# Fitting a minibinder to a YbaK-domain protein

The target is a YbaK/aminoacyl-tRNA synthetase-associated domain-containing protein: MKVTNQIESEIKQVMESLSITYSWIDVDPDFADTENFCQKYNYPMDKSGNTILVASKRGDKKYSACIVLATTRLDVNKKVKELMQVSRLSFANAEETTEITGMLIGGVTPVALPENLPLYIDSKVMHKDYVIIGGGSRSGKIQLDPEELLKLPNARVIEGLSKS

The starting binder has 92 residues: EERDLSPEELRARVYRLIRELRRAARALADDDDPNGGVSAAAARRKLERIADRLQEMVESGEDDLYDILQWFKQEVLVAPGLDFLYNLLENP

Modelled complex:
């Protein structure tokens, strides 16, 4: 697992190399949880995005990353299963997530993920005027226009990726 | 697998999780650092919030019990400082 300043530098470097326009928000790690972050820093909950890894449970091991609004639940057992074309699926566990991303749990970001990892973005995310996503650590978050996410490799917008 | 559990077994698992979360919240000492850089107070608040939402969902009856368990896993896996709960994600 990478140290905090190393992962933050890599995230910023990737965004700059992709010409992603963003604002970095410095965060007290004690307030990195989305609800606490929004209350302390005065942001609305429904403009925060969670990045969640999903893993196949049968056959060859397959993964994908999904971005949904923090106020919604990922439809892992129907929609993502269809997208990945697997018979059984679950959330990637904490060890798998850390190994694949090099990031701290609670700070996972879609930026700088492996290029062969599919990235599914719920269409509700794309409807916001801005979103705040993880910065790879617990000490920073990224604010950006959701259209900037389409500059990431393997990004696809998916209708119905989340449930209320 | 959780998918194969009866409604009764799923409901029992949800109530067990609620109890374990509340027990864990009560057990955190103020000076503990359960996962480096996240205070016991922050972790306690998150545990209580998750337990309360699980209880609301199971009591409302509006959600499929299996989906409630998936929501629990999502909340633990996106939240900082809850590493000590990862064994609950593997099921009892």
């Amino acid at each position: 697992m990478k140290v905090t300043n190393q992962i933050e530098s890599e995230i910023k470097q990737v965004m700059e190399s992709l010409s992603i326009t963003y604002s970095w928000i410095d965060v007290d790690p004690d307030f990195a949880d989305t609800e606490n972050f929004c209350q302390k820093y005065n942001y609305p909950m429904d403009k925060s995005g969670n990045t969640i890894l999903v893993a196949s449970k049968r056959g060859d091991k397959k993964y994908s990353a999904c971005i949904v609004l923090a106020t919604t639940r990922l439809d892992v057992n129907k929609k993502v299963k269809e997208l990945m074309q697997v018979s059984r699926l679950s959330f990637a566990n904490a060890e798998e997530t850390t190994e694949i991303t090099g990031m701290l749990i609670g700070g996972v970001t879609p930026v700088a993920l492996p290029e062969n990892l599919p990235l599914y973005i719920d269409s509700k995310v794309m409807h916001k005027d801005y979103v705040i996503i993880g910065g790879g650590s617990r000490s920073g978050k990224i604010q950006l226009d959701p259209e900037e996410l389409l500059k990431l490799p393997n990004a696809r917008v998916i209708e119905g990726l989340s449930k209320s | 697998e959780e998918r194969d559990l009866s409604p009764e077994e799923l409901r029992a698992r949800v109530y067990r999780l609620i109890r374990e979360l509340r027990r864990a919240a009560r057990a955190l000492a103020d000076d503990d650092d359960p996962n480096g850089g996240v205070s016991a107070a922050a972790a306690r608040r998150k545990l209580e919030r998750i337990a309360d939402r699980l209880q609301e969902m199971v009591e409302s009856g509006e959600d499929d019990l299996y989906d409630i368990l998936q929501w629990f896993k999502q909340e633990v896996l996106v939240a900082p400082g809850l590493d000590f709960l990862y064994n609950l994600l593997e099921n009892p």

The target's site combines an acidic patch (Asp30, Asp33, Glu35), a hydrophobic surface (Ile52, Phe91, Ala94, Ile105) and basic residues in loops (Arg58, Arg73, Arg88, Arg138, Lys163). All structures and effects here come from comparing computer predictions, not from measurement.

Each variant alters the parent sequence, meaning the best binder so far. Residues belong to the binder unless assigned to the target.

## 1. Arg49 and Gly81

What do p.Arg49Asn in helix 2 and p.Gly81Asp in helix 4 do?

Result: A large predicted loss. In the parent, Arg49 forms salt bridges with target Asp33 and Glu35 and a hydrogen bond with target Asn36, while Gly81 grazes target Arg138. The variant cannot be placed reliably. Removing a positive charge beside the acidic patch may hurt, but so may Asp81.

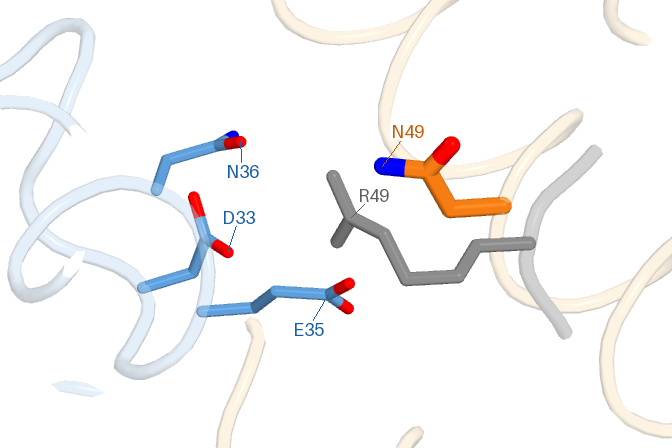
The p.Arg49Asn site with target Asp33, Glu35 and Asn36, showing the old side chain in gray, the new in orange and target residues in blue. Only one of the repeated predictions is pictured each time, with dashes for its possible hydrogen bonds; the text goes by what most predictions agree on, which may be fewer bonds.

## 2. Arg53 and Glu90

How does p.Arg53Glu in helix 2 fare with p.Glu90Gln in helix 4?

Result: The pair is computed to be unfavorable. Glu90 only brushes target Asn93, whereas Arg53 pairs with target Glu35. Reversing that charge could cause repulsion, although the variant's position is too uncertain to tell.

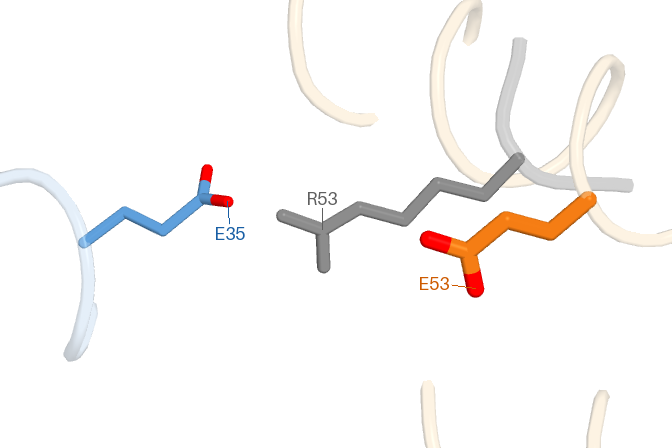
The p.Arg53Glu substitution and target Glu35.

## 3. Asp67 and Val78

What follows from p.Asp67Lys and p.Val78Tyr, both in helix 3?

Result: The variant is predicted to destabilize the complex greatly. Asp67 originally pairs with target Lys163, and Val78 rests against target Asn50 and Ile52. No dependable arrangement emerges, so charge repulsion and crowding are only possible explanations.

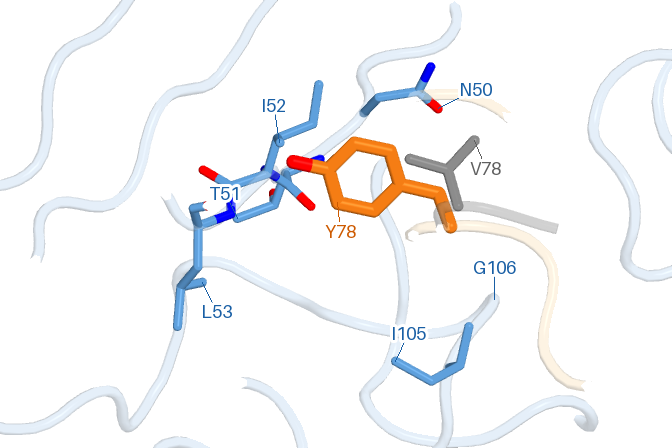
The p.Val78Tyr variant laid onto the parent's pose, with target Asn50, Ile52 and Ile105.

## 4. Ser39 and Trp71

What happens with p.Ser39Arg in a loop and p.Trp71Tyr in helix 3?

Result: Predicted affinity is essentially unchanged. Arg39 replaces serine's hydrogen bonding to target Asp30 with a salt bridge, and Tyr71 lies against target Arg73 as tryptophan does. Elsewhere, gains and losses may cancel, and the Arg53 bridge to target Glu35 is among the losses. The parent stays.

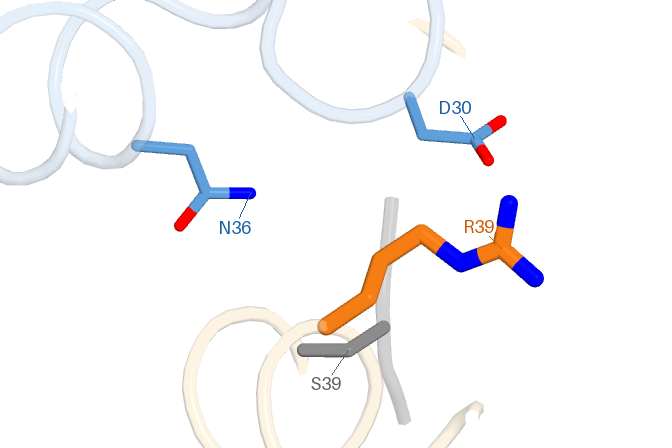
The p.Ser39Arg site with target Asp30 and Asn36, the old binder laid onto the new pose.

## 5. Arg49 and Gln70

What is the effect of p.Arg49Lys with p.Gln70Ile in helix 3?

Result: The pair is computed to be neutral and is not kept. Lys49 retains the bridge to target Glu35 but gives up target Asp33 and Asn36. Ile70 settles against target Phe91, which glutamine hardly reaches. Positive charge may suffice at position 49, unless Ile70 is masking a cost.

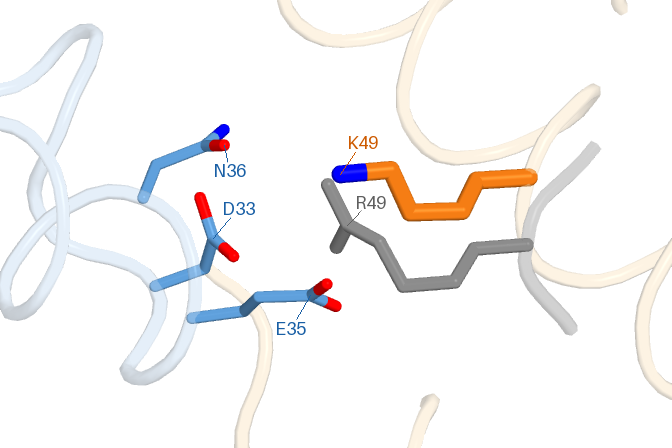
The p.Arg49Lys substitution with target Asp33, Glu35 and Asn36.

## 6. Arg3 and Pro80

How does the binder respond to p.Arg3Trp in the opening loop and p.Pro80Tyr in helix 4?

Result: There is no clear predicted change, so the parent stays. Trp3 removes a like-charge encounter with target Arg88 and also touches target Lys57 and Leu89. Tyr80 keeps proline's contacts with target Asp33, Gly106 and Arg138, but not Ala32. Lost salt bridges from Lys46 and Asp83 may offset the added packing.

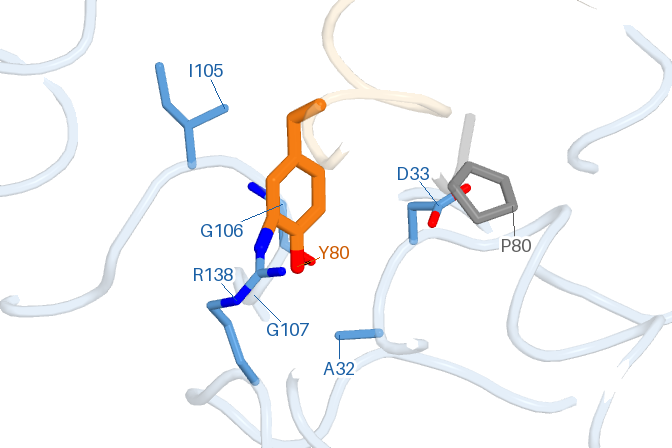
The p.Pro80Tyr site with target Asp33, Gly106 and Arg138, the old binder laid onto the new pose.

## 7. Arg53 and Gln74

What does p.Arg53Glu do alongside p.Gln74Tyr in helix 3?

Result: This variant is a much poorer predicted binder. Gln74 normally fits against target Ile52 and Phe91 and hydrogen bonds to the backbone of target Thr72 and Leu74. The variant has no trustworthy placement. Its loss exceeds that of variant 2, which shares Glu53, hinting that tyrosine cannot stand in for that amide.

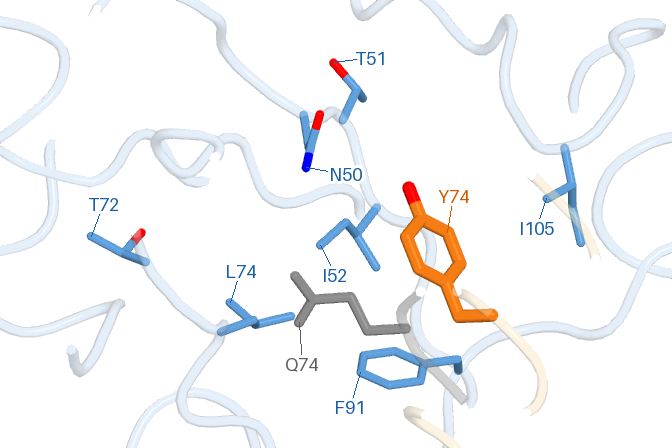
The p.Gln74Tyr substitution with target Ile52, Thr72, Leu74 and Phe91.

## 8. Gly37 and Val78

What comes of p.Gly37Trp in a loop together with p.Val78Tyr?

Result: These substitutions are expected to reduce affinity. Position 37 stays marginal to the interface. Tyr78 keeps target Ile52, leaves Asn50, reaches Thr97 and Val108, and hydrogen bonds to the target's Leu53 backbone. However, Asn35, Arg53 and Pro80 all lose contacts, perhaps because the added bulk disturbs the fit.

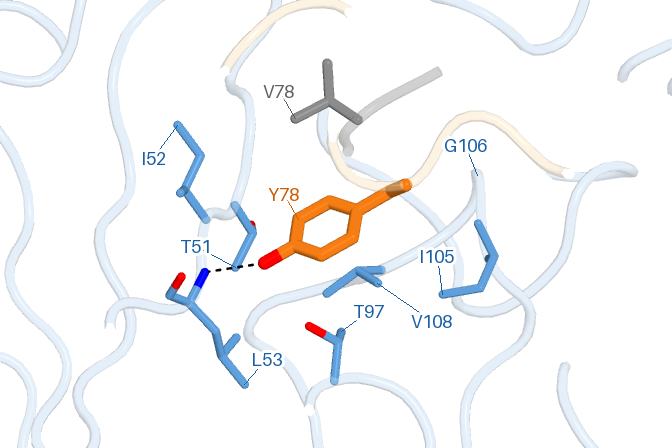
The p.Val78Tyr substitution with target Ile52, Leu53, Thr97 and Val108.

## 9. Gln70 and Asp83

How do p.Gln70Ala and p.Asp83Tyr, the latter in helix 4, affect the complex?

Result: A predicted gain, and this variant becomes the parent sequence. Position 70 makes only glancing contact before and after. Position 83 trades a salt bridge with target Arg138 for packing against target Ala94 and Ile105, plus a hydrogen bond to that alanine's backbone. Tyrosine suits such a mix of nonpolar surface and exposed backbone. The binder also shifts, with Asp67 gaining a hydrogen bond to target Asn77 and Glu1 losing target Arg88, so the credit is hard to assign.

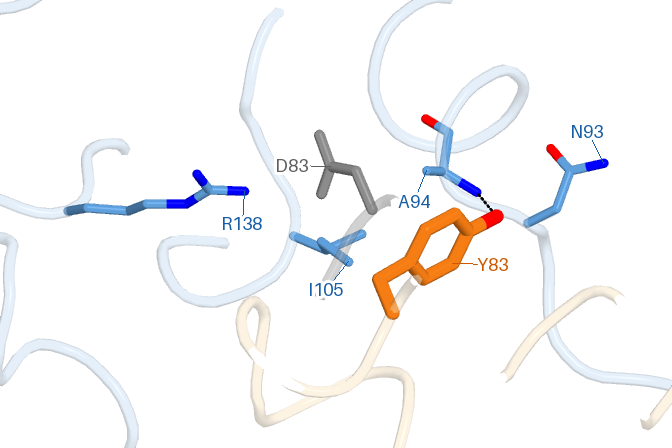
The p.Asp83Tyr substitution with target Ala94, Ile105 and Arg138.

## 10. Asp67 and Val78

What do p.Asp67Tyr and p.Val78Ser do to this parent?

Result: They are computed to be strongly unfavorable. Parental Asp67 now engages target Asn77, Lys78 and Lys163, while Val78 still meets target Asn50 and Ile52. The variant's placement is unresolved, but tyrosine cannot supply the negative charge, and serine offers little nonpolar surface.

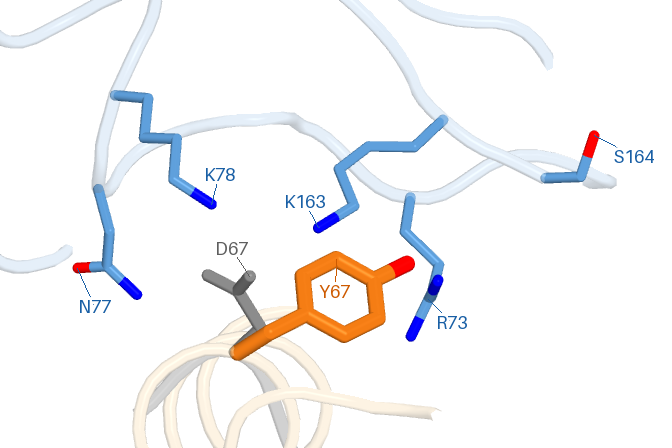
The p.Asp67Tyr variant laid onto the parent's pose, with target Asn77, Lys78 and Lys163.

## 11. Leu77 and Tyr86

What results from p.Leu77Ile in helix 3 and p.Tyr86Trp in helix 4?

Result: The pair is predicted to stabilize the complex, and both are carried forward. Leu77 touches target Phe91, whereas Ile77 meets target Asn93 and Ile105. Trp86 keeps tyrosine's contact with target Asn93, and Pro80 regains target Asp33. The different branching or the broader ring may improve the fit.

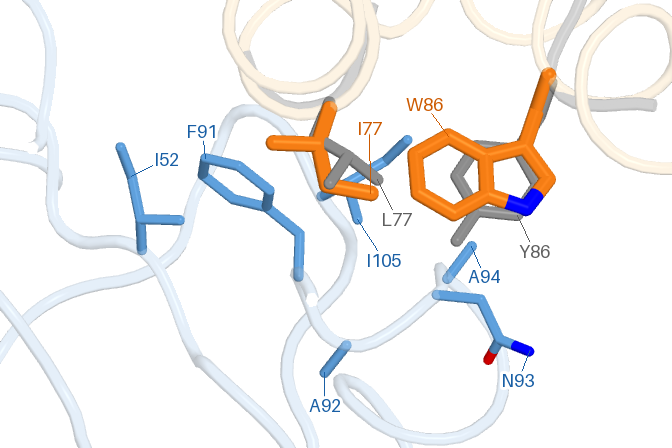
The p.Leu77Ile and p.Tyr86Trp substitutions with target Phe91, Asn93 and Ile105.

## 12. Ile77 and Ala79

How does p.Ile77His fare with p.Ala79Ile in the adjoining loop?

Result: Affinity is expected to fall sharply. In the parent, Ile77 lies against target Asn93 and Ile105, and Ala79 against target Asp33. The model cannot settle on a position for the variant. Histidine may be too polar here, or isoleucine too bulky at 79.

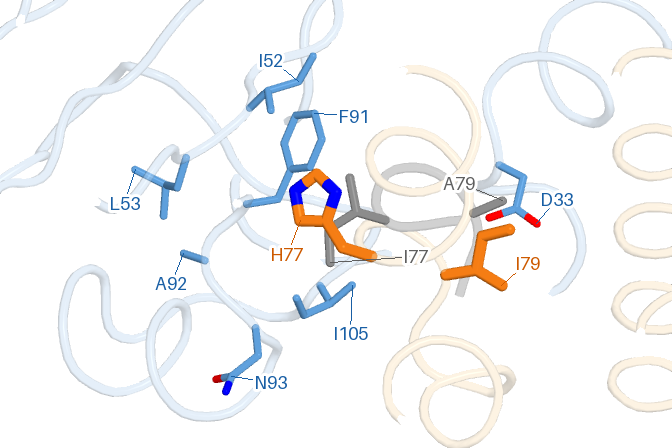
The p.Ile77His and p.Ala79Ile substitutions with target Asp33, Asn93 and Ile105.

## 13. Ala79 and Trp86

What happens with p.Ala79His and p.Trp86Asn?

Result: The predicted loss is large. His79 still touches target Asp33, but Asn86 makes no lasting contact, and Ile77 slips from target Asn93 to Phe91. Losing the aromatic ring is a plausible cause, though extra bulk at 79 may contribute.

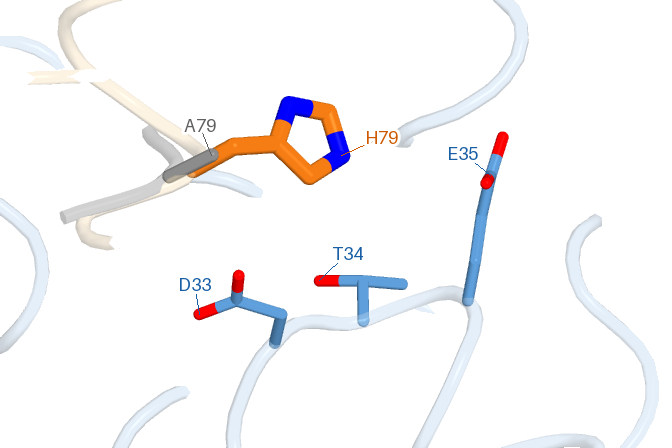
The p.Ala79His substitution with target Asp33, Thr34 and Glu35.

## 14. Pro80 and Tyr83

What is the effect of p.Pro80Lys with p.Tyr83Phe?

Result: The pair is predicted to destabilize the complex severely. Lys80 abandons target Asp33, Ile105 and Gly106 and puts a positive charge beside target Arg138. Phe83 keeps target Ile105 but, lacking a hydroxyl, loses the hydrogen bond to target Ala94. Since the variant with Tyr80 is neutral, the charge or the missing hydroxyl seems likelier to matter than proline itself.

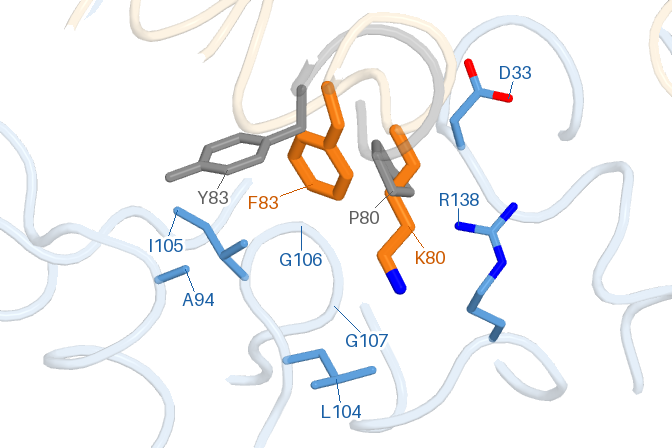
The p.Pro80Lys and p.Tyr83Phe substitutions with target Ala94, Ile105 and Arg138.

## 15. Gln74 and Tyr83

What follows from p.Gln74Met and p.Tyr83Ile?

Result: The variant is a far poorer predicted binder. Met74 retains target Ile52 and Arg73 but loses Phe91 and the bonds to the target's Thr72 and Leu74 backbone. Ile83 keeps only target Ile105. Both positions remain in contact yet stop hydrogen bonding, which suggests that nonpolar packing alone is insufficient.

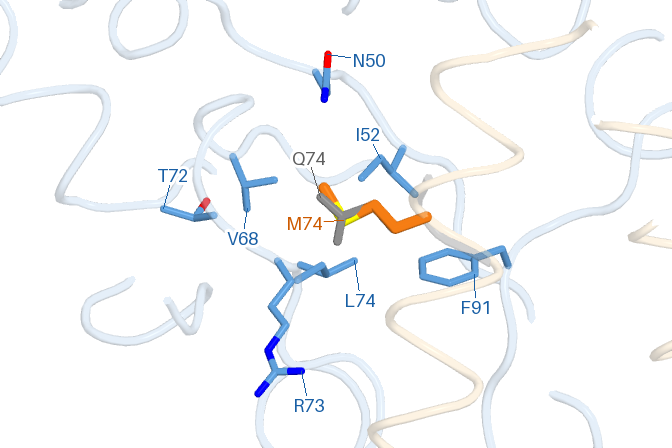
The p.Gln74Met substitution with target Ile52, Thr72, Leu74 and Phe91.

## 16. Glu1 and Asp63

What do p.Glu1Asp and p.Asp63Glu, both in loops, do?

Result: Together they are expected to enhance affinity, and both enter the parent sequence. Glu1 has no persistent partner, but Asp1 bridges target Arg58 and Arg88. Glu63 preserves the bridge to target Arg73, and Asp67 gains a backbone hydrogen bond with that arginine. Charge is unchanged, so side-chain reach probably matters.

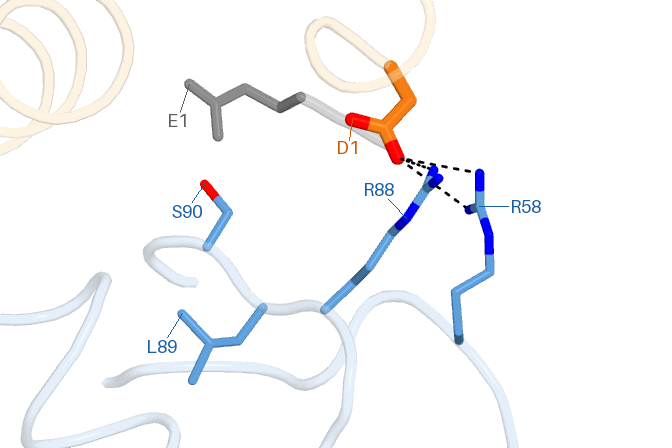
The p.Glu1Asp substitution with target Arg58 and Arg88.

## 17. Arg3 and Tyr83

How does the binder respond to p.Arg3Lys and p.Tyr83Ser?

Result: The pair is computed to be unfavorable, and the parent stays. Lys3 remains against target Arg88 but loses arginine's hydrogen bond to target Asn77. Ser83 has a hydroxyl yet is apparently too short to reach target Ala94 or Ile105. Either loss could contribute.

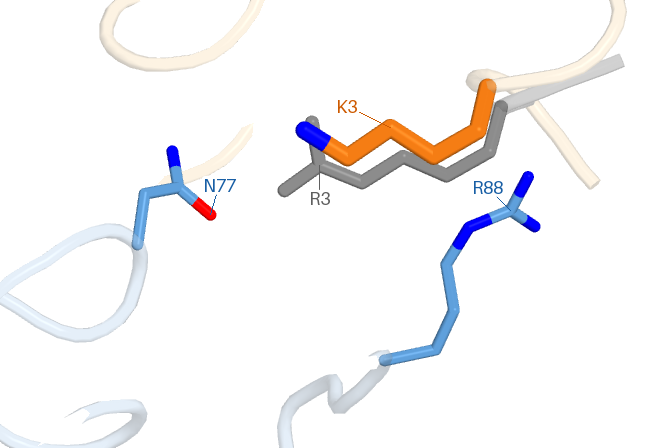
The p.Arg3Lys substitution with target Asn77 and Arg88.

## What the target favors

The best design is variant 16, a far better predicted binder than the start, with a confidently modelled interface. It carries p.Glu1Asp, p.Asp63Glu, p.Gln70Ala, p.Leu77Ile, p.Asp83Tyr and p.Tyr86Trp.

Its sequence is: DERDLSPEELRARVYRLIRELRRAARALADDDDPNGGVSAAAARRKLERIADRLQEMVESGEEDLYDILAWFKQEVIVAPGLYFLWNLLENP

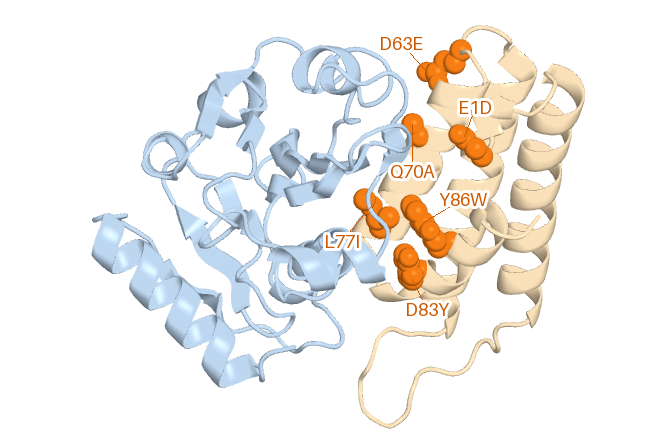
The final complex, with the target pale blue, the binder pale orange and side chains that differ from the start as orange spheres.

Because substitutions come in pairs, single-position preferences remain inferences. At the center, the predictions favor side chains that both pack and hydrogen bond to the target's backbone: Gln74 at target Thr72 and Leu74, and Tyr83 at target Ala94. Around them, they favor compact residues at 78 and 79, an uncharged residue at 80 and an aromatic ring at 86. Ile77 arrives with a gain, though it has no steady target contact in the final model.

At the edges, the predictions favor complementary charge: Lys46 and Arg49 facing the target's acidic patch, Asp1 and Asp4 at target Arg58 and Arg88, Glu63 at target Arg73, and Asp67 at target Lys163.

They disfavor variants that remove the charge at 49 or 67, place glutamate at 53 or lysine at 80, replace Val78 with tyrosine or serine, enlarge Ala79, lose the ring at 86, or give up the hydrogen bonds of Gln74 and Tyr83.